# Fitting an antibody to a charged helical surface

The target, a bacterial nuclear transport factor 2 family protein, posed a problem of both charge and shape. Its largely helical binding site mixed acidic side chains and an arginine with small residues such as alanine, threonine and glycine. An antibody Fv had to fit against these small groups while compensating for the water it displaced from the polar ones.

Target sequence: MKKGYWFAALCLSANIVWASPAAVGKQVERLTEAMVQADAATLKSVTHSQLDYGHSSGRVETQQEFIEGLTSGASDFVKIDLQEQKITVSDDVAVVRHNLIAETNDSGKPGNVKIGVLLVWQQVDGEWKLLARQAYKI

Starting Fv: VH: QVQLQESGPGLVAPSQSLSITCTVSGFSLTKNYVNWVRQPPGKGLEWLGMIRSGGTEYYNSALKSRLSISKDNSKSQVFLKMNSLHTDDTARYYCARNHKQAMKYWGQGTTLTVSS VL: DIVLTQSPASLSASVGETVTITCRASGNVFAVLAWYQQKQGKSPQLLVYSASRLADGVPSRFSGSGSGTQYSLKINSLQPEDFGSYYCQHGFDPQRTFGGGTKLEIK

All structures and binding outcomes here were computed, not measured. HC and LC mark residues of the antibody's heavy and light chains, numbered sequentially along each chain. Each round tested one mutation in the working design, meaning the best design up to that point.

## 1. LC A31N

LC A31, in CDR-L1, only grazed target T71. With asparagine in its place, the variant was predicted to perform on par with the working design.

The asparagine brushed target T71 and S72 without engaging either firmly, which probably left its amide little to contribute. Alanine was retained.

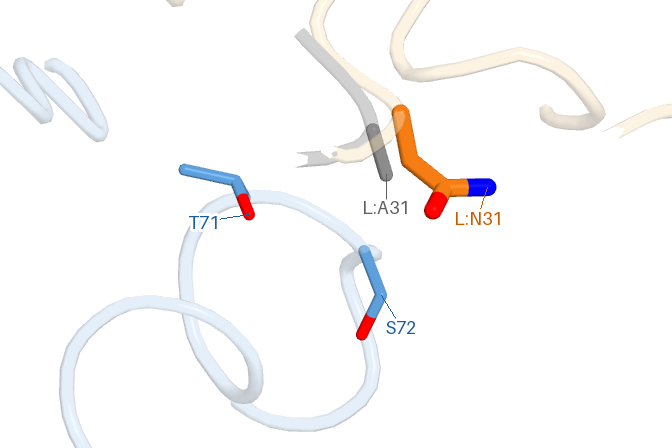
LC A31N beside target T71 and S72, with the old side chain in gray, the new one in orange and target residues in blue. Here and below, any dashes link polar atoms that lie close in one sampled model; only those that persist from model to model count as bonds in the text.

## 2. LC R53Y

LC R53, in CDR-L2, lay against target G73 and formed a salt bridge with target D76. Judged against the working design, the tyrosine variant's predicted hold was far looser.

No reliable bound arrangement emerged. Tyrosine has neither the charge nor the flexibility of arginine, and either loss may have mattered beside this acidic loop. The mutation was dropped.

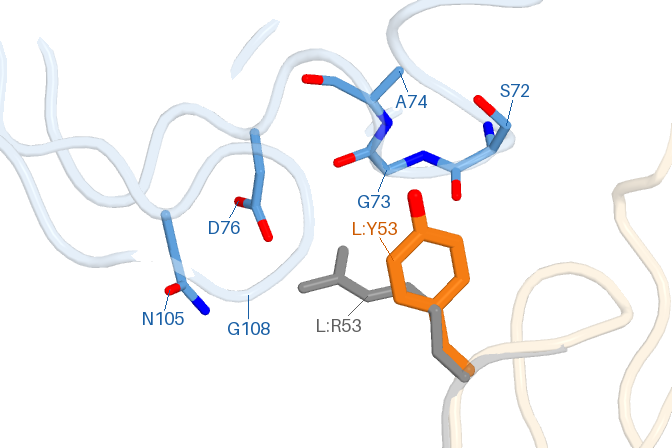
LC R53Y, overlaid on the earlier design's pose, near target S72, G73, A74 and D76.

## 3. HC S53D

HC S53, in CDR-H2, hydrogen-bonded to target E33. With aspartate there, the antibody ranked far below the working design in predicted binding.

The new carboxylate sat close to that of target E33, suggesting repulsion. LC R53 gained packing against target D76, but HC K31 lost its backbone hydrogen bond to target Q37, and HC K100 and LC P94 lost their packing against target A38 and A41, respectively. Serine stayed.

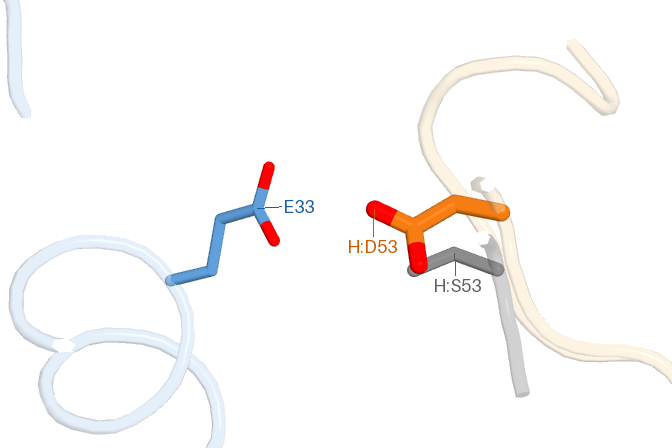
HC S53D next to target E33.

## 4. HC N98L

HC N98, in CDR-H3, made a hydrogen bond to target Q37. Given leucine, which is similar in size but nonpolar, the variant was computed to perform about as well as the working design.

Leucine made no lasting target contact. HC K100 also stopped resting against target Q37, and HC R52 came near the like charge of target R30. The asparagine's hydrogen bond appeared dispensable, but removing it brought no advantage, so the working design stood.

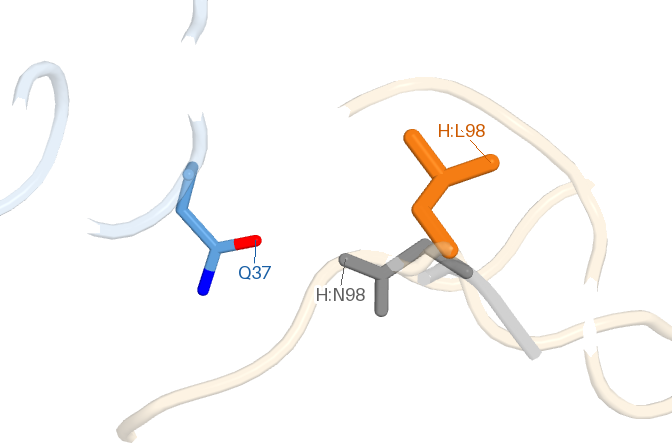
HC N98L with target Q37.

## 5. HC S53G

This mutation removed the HC S53 side chain, the hydrogen-bonding partner of target E33. The variant's modelled hold was neither firmer nor looser than the working design's.

Glycine bonded to target E33 through its backbone, while LC F30 lost its backbone hydrogen bond to target T71. Together with round 3, this suggested that the position could spare its hydroxyl but could not accept a negative charge. Glycine was not adopted.

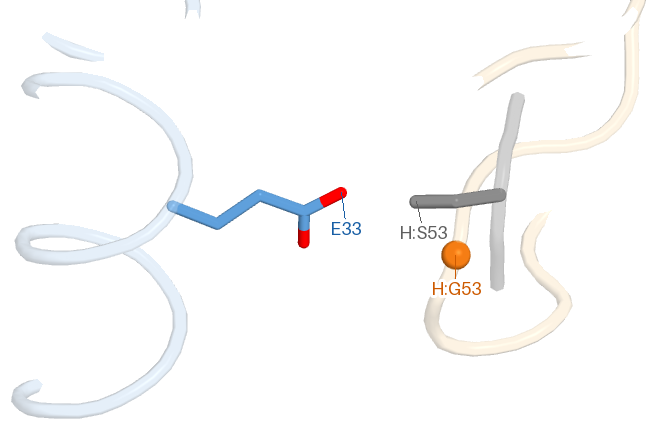
HC S53G beside target E33.

## 6. HC Q101E

HC Q101, in CDR-H3, hydrogen-bonded to the backbone of target Q37 and rested against target A38 and D39. With glutamate, the antibody was expected to rank far below the working design as a binder.

The complex could not be modelled with confidence. Glutamate keeps glutamine's shape but cannot donate a side-chain hydrogen bond, and it would bring negative charge close to target D39. Either effect could explain the result, and glutamine was kept.

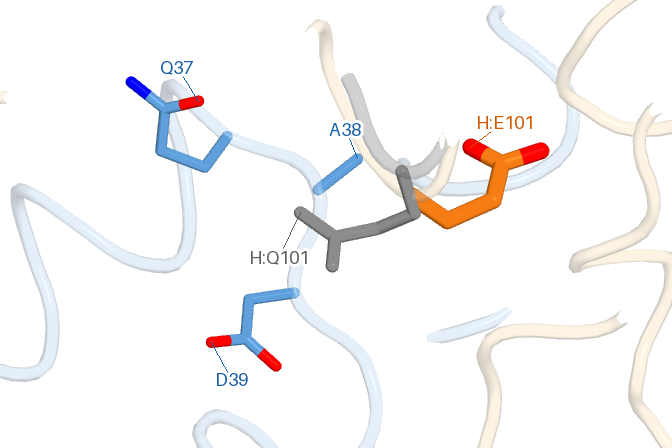
HC Q101E with target Q37, A38 and D39.

## 7. LC V32K

LC V32, in CDR-L1, sat against target T71. The lysine variant was predicted to perform far worse than the working design.

Its placement on the target was uncertain. A long, charged side chain plausibly fitted poorly where valine had made a compact nonpolar contact, since burying a charge without a partner is costly. Lysine was rejected.

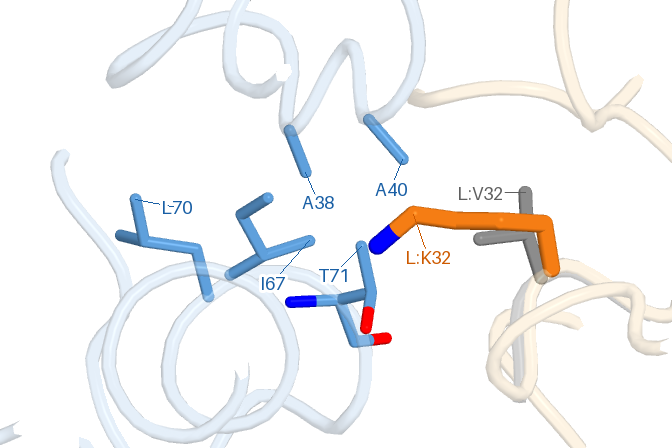
LC V32K, superimposed on the earlier design's pose, among target A38, A40, I67, L70 and T71.

## 8. LC V32F

The same valine, in contact with target T71, was next replaced by phenylalanine. Compared with the working design, this variant had a much looser computed hold.

Again there was no dependable pose to inspect. Hydrophobicity alone was evidently insufficient, and the rigid ring may have been too bulky for the space. The working design was unchanged.

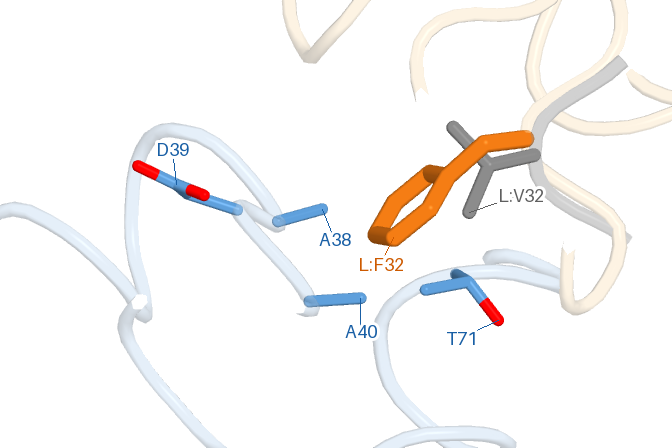
LC V32F near target A38, D39, A40 and T71.

## 9. HC N98K

HC N98, still hydrogen-bonded to target Q37, was changed to lysine. In predicted binding, the antibody fell far below the working design.

No trustworthy complex was obtained. Because leucine had given up the same hydrogen bond without penalty, lysine's charge or extra length was the likelier cause. Asparagine remained.

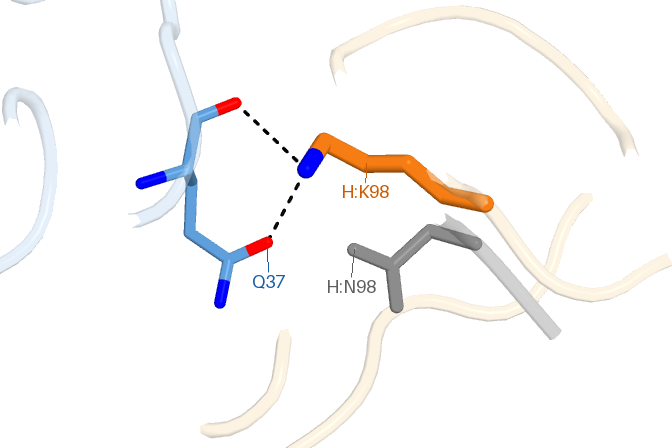
HC N98K beside target Q37.

## 10. LC S50K

LC S50, in CDR-L2, hydrogen-bonded to the backbone of target T71. With lysine substituted, the variant was computed to perform much worse than the working design.

Its binding geometry was unresolved. Serine can sit very close to a partner's backbone, so lysine may simply have lacked room, even with target D76 in the vicinity. The mutation was discarded.

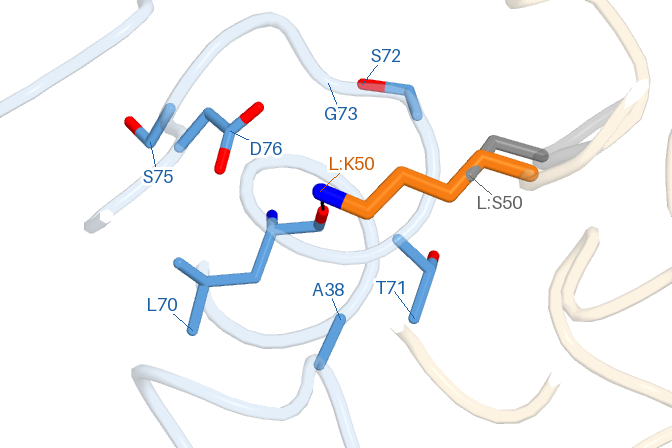
LC S50K near target T71, S72, G73 and D76.

## 11. LC F30L

LC F30, in CDR-L1, leaned on target E68 and made a backbone hydrogen bond to target T71. Judged against the working design, the leucine variant's predicted hold was firmer.

Leucine preserved both interactions, so the contacts did not explain the gain. A smaller aliphatic group may have settled more easily against the helix. LC F30L entered the working design.

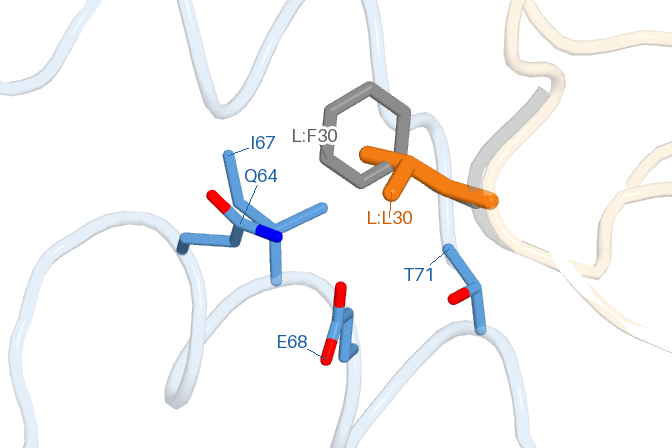
LC F30L with target Q64, I67, E68 and T71.

## 12. LC V32L

In the design carrying LC F30L, the LC V32 side chain that touched target T71 was lengthened to leucine. The antibody ranked above the working design in predicted binding.

Leucine still rested against target T71, although HC K100 lost its packing against target A38 and LC S50 lost its hydrogen bond to the target T71 backbone. Leucine perhaps filled the space better than valine, without lysine's charge or phenylalanine's bulk. The working design became LC F30L/V32L.

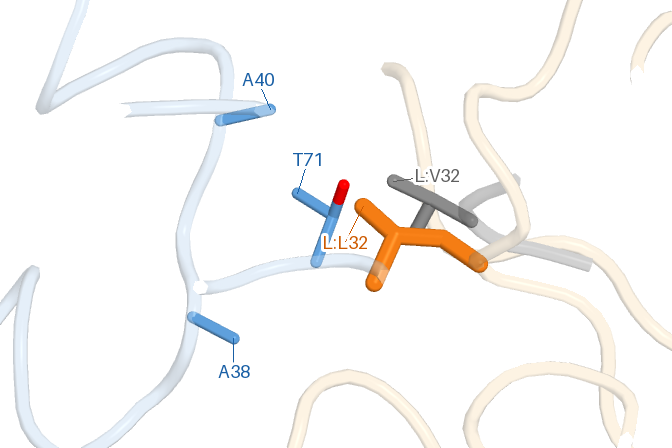
LC V32L among target A38, A40 and T71.

## 13. HC G54D

HC G54, in CDR-H2, had no persistent contact with the target. The aspartate variant was predicted to perform better than the working design.

HC D54 formed a salt bridge with target R30, the probable source of the gain, and HC R52 added packing against target T42. The contrast with round 3 showed how local charge matching can be: aspartate met a glutamate from HC position 53 but an arginine from position 54. HC G54D was carried forward.

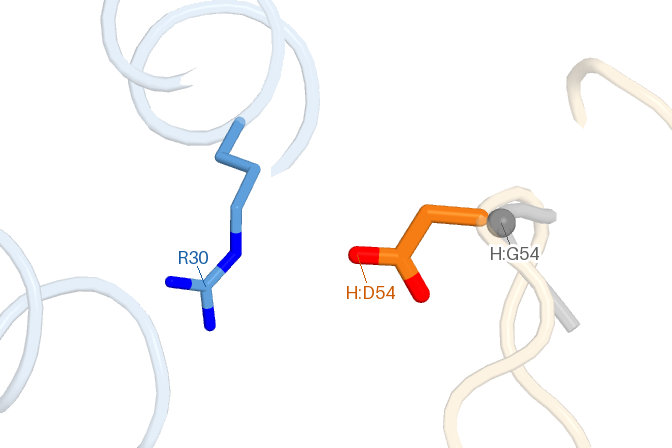
HC G54D beside target R30.

## 14. LC L32I

LC L32, lying against target T71, was exchanged for its isomer isoleucine. The variant's modelled hold was looser than the working design's.

Isoleucine kept that contact, and LC S50 regained its bond to the target T71 backbone. However, hydrogen bonds from HC N98 to target Q37 and from LC R53 to the target G73 backbone disappeared, as did the packing of LC F92 against target A40. Branching nearer the backbone may have shifted how the antibody sat. Leucine was retained.

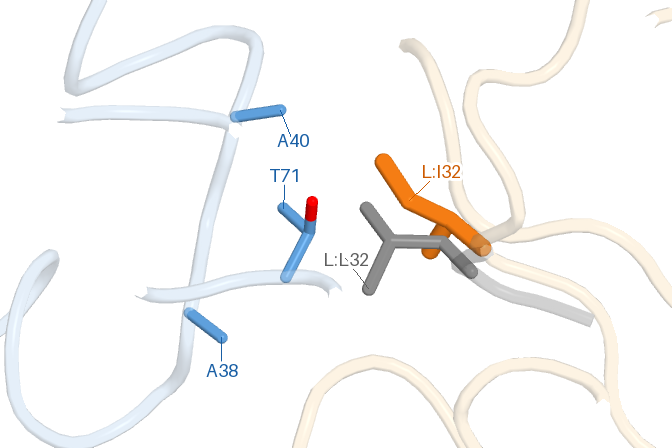
LC L32I with target A38, A40 and T71.

## What this target wanted from a binder

The best design combined LC F30L/V32L with HC G54D. It was predicted to bind far better than the starting Fv, and its interface was modelled with confidence.

Final Fv: VH: QVQLQESGPGLVAPSQSLSITCTVSGFSLTKNYVNWVRQPPGKGLEWLGMIRSDGTEYYNSALKSRLSISKDNSKSQVFLKMNSLHTDDTARYYCARNHKQAMKYWGQGTTLTVSS VL: DIVLTQSPASLSASVGETVTITCRASGNVLALLAWYQQKQGKSPQLLVYSASRLADGVPSRFSGSGSGTQYSLKINSLQPEDFGSYYCQHGFDPQRTFGGGTKLEIK

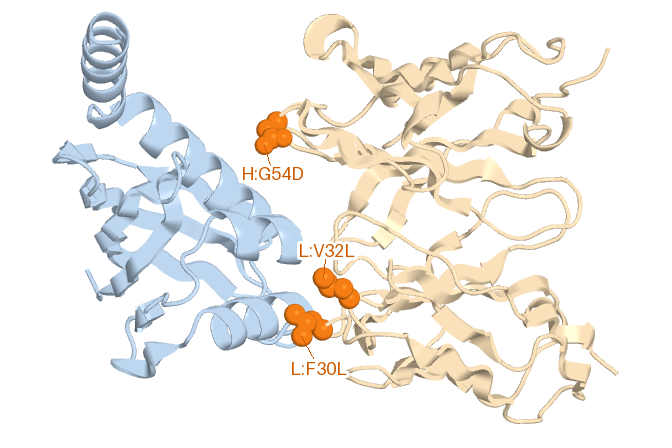
The final complex, with the target in pale blue, the antibody in pale orange and the side chains that differ from the start as orange spheres.

On the heavy chain, the predictions favored a polar network matched to local charge. HC Y33 and R52 engaged target D39, while HC K100 paired with target D76 and bonded to the backbone of target V36 and F77, although none of these three was mutated. Among the tested positions, the preferences were a neutral amide at HC 101, a small uncharged residue at HC 53, and an acid at HC 54 facing target R30. HC 98 tolerated asparagine or leucine.

On the light chain, the predictions favored leucine at LC 30 and LC 32, against target E68 and T71. Arginine was preferred to tyrosine at LC 53, where it ended up contacting target G73 and S107 rather than D76. LC F92 and P94, also untested, covered target A40 and A41.

The changes to avoid, by these predictions, were acids facing target E33 or D39, lysine at HC 98, LC 32 or LC 50, and phenylalanine or a β-branched residue in place of leucine at LC 32.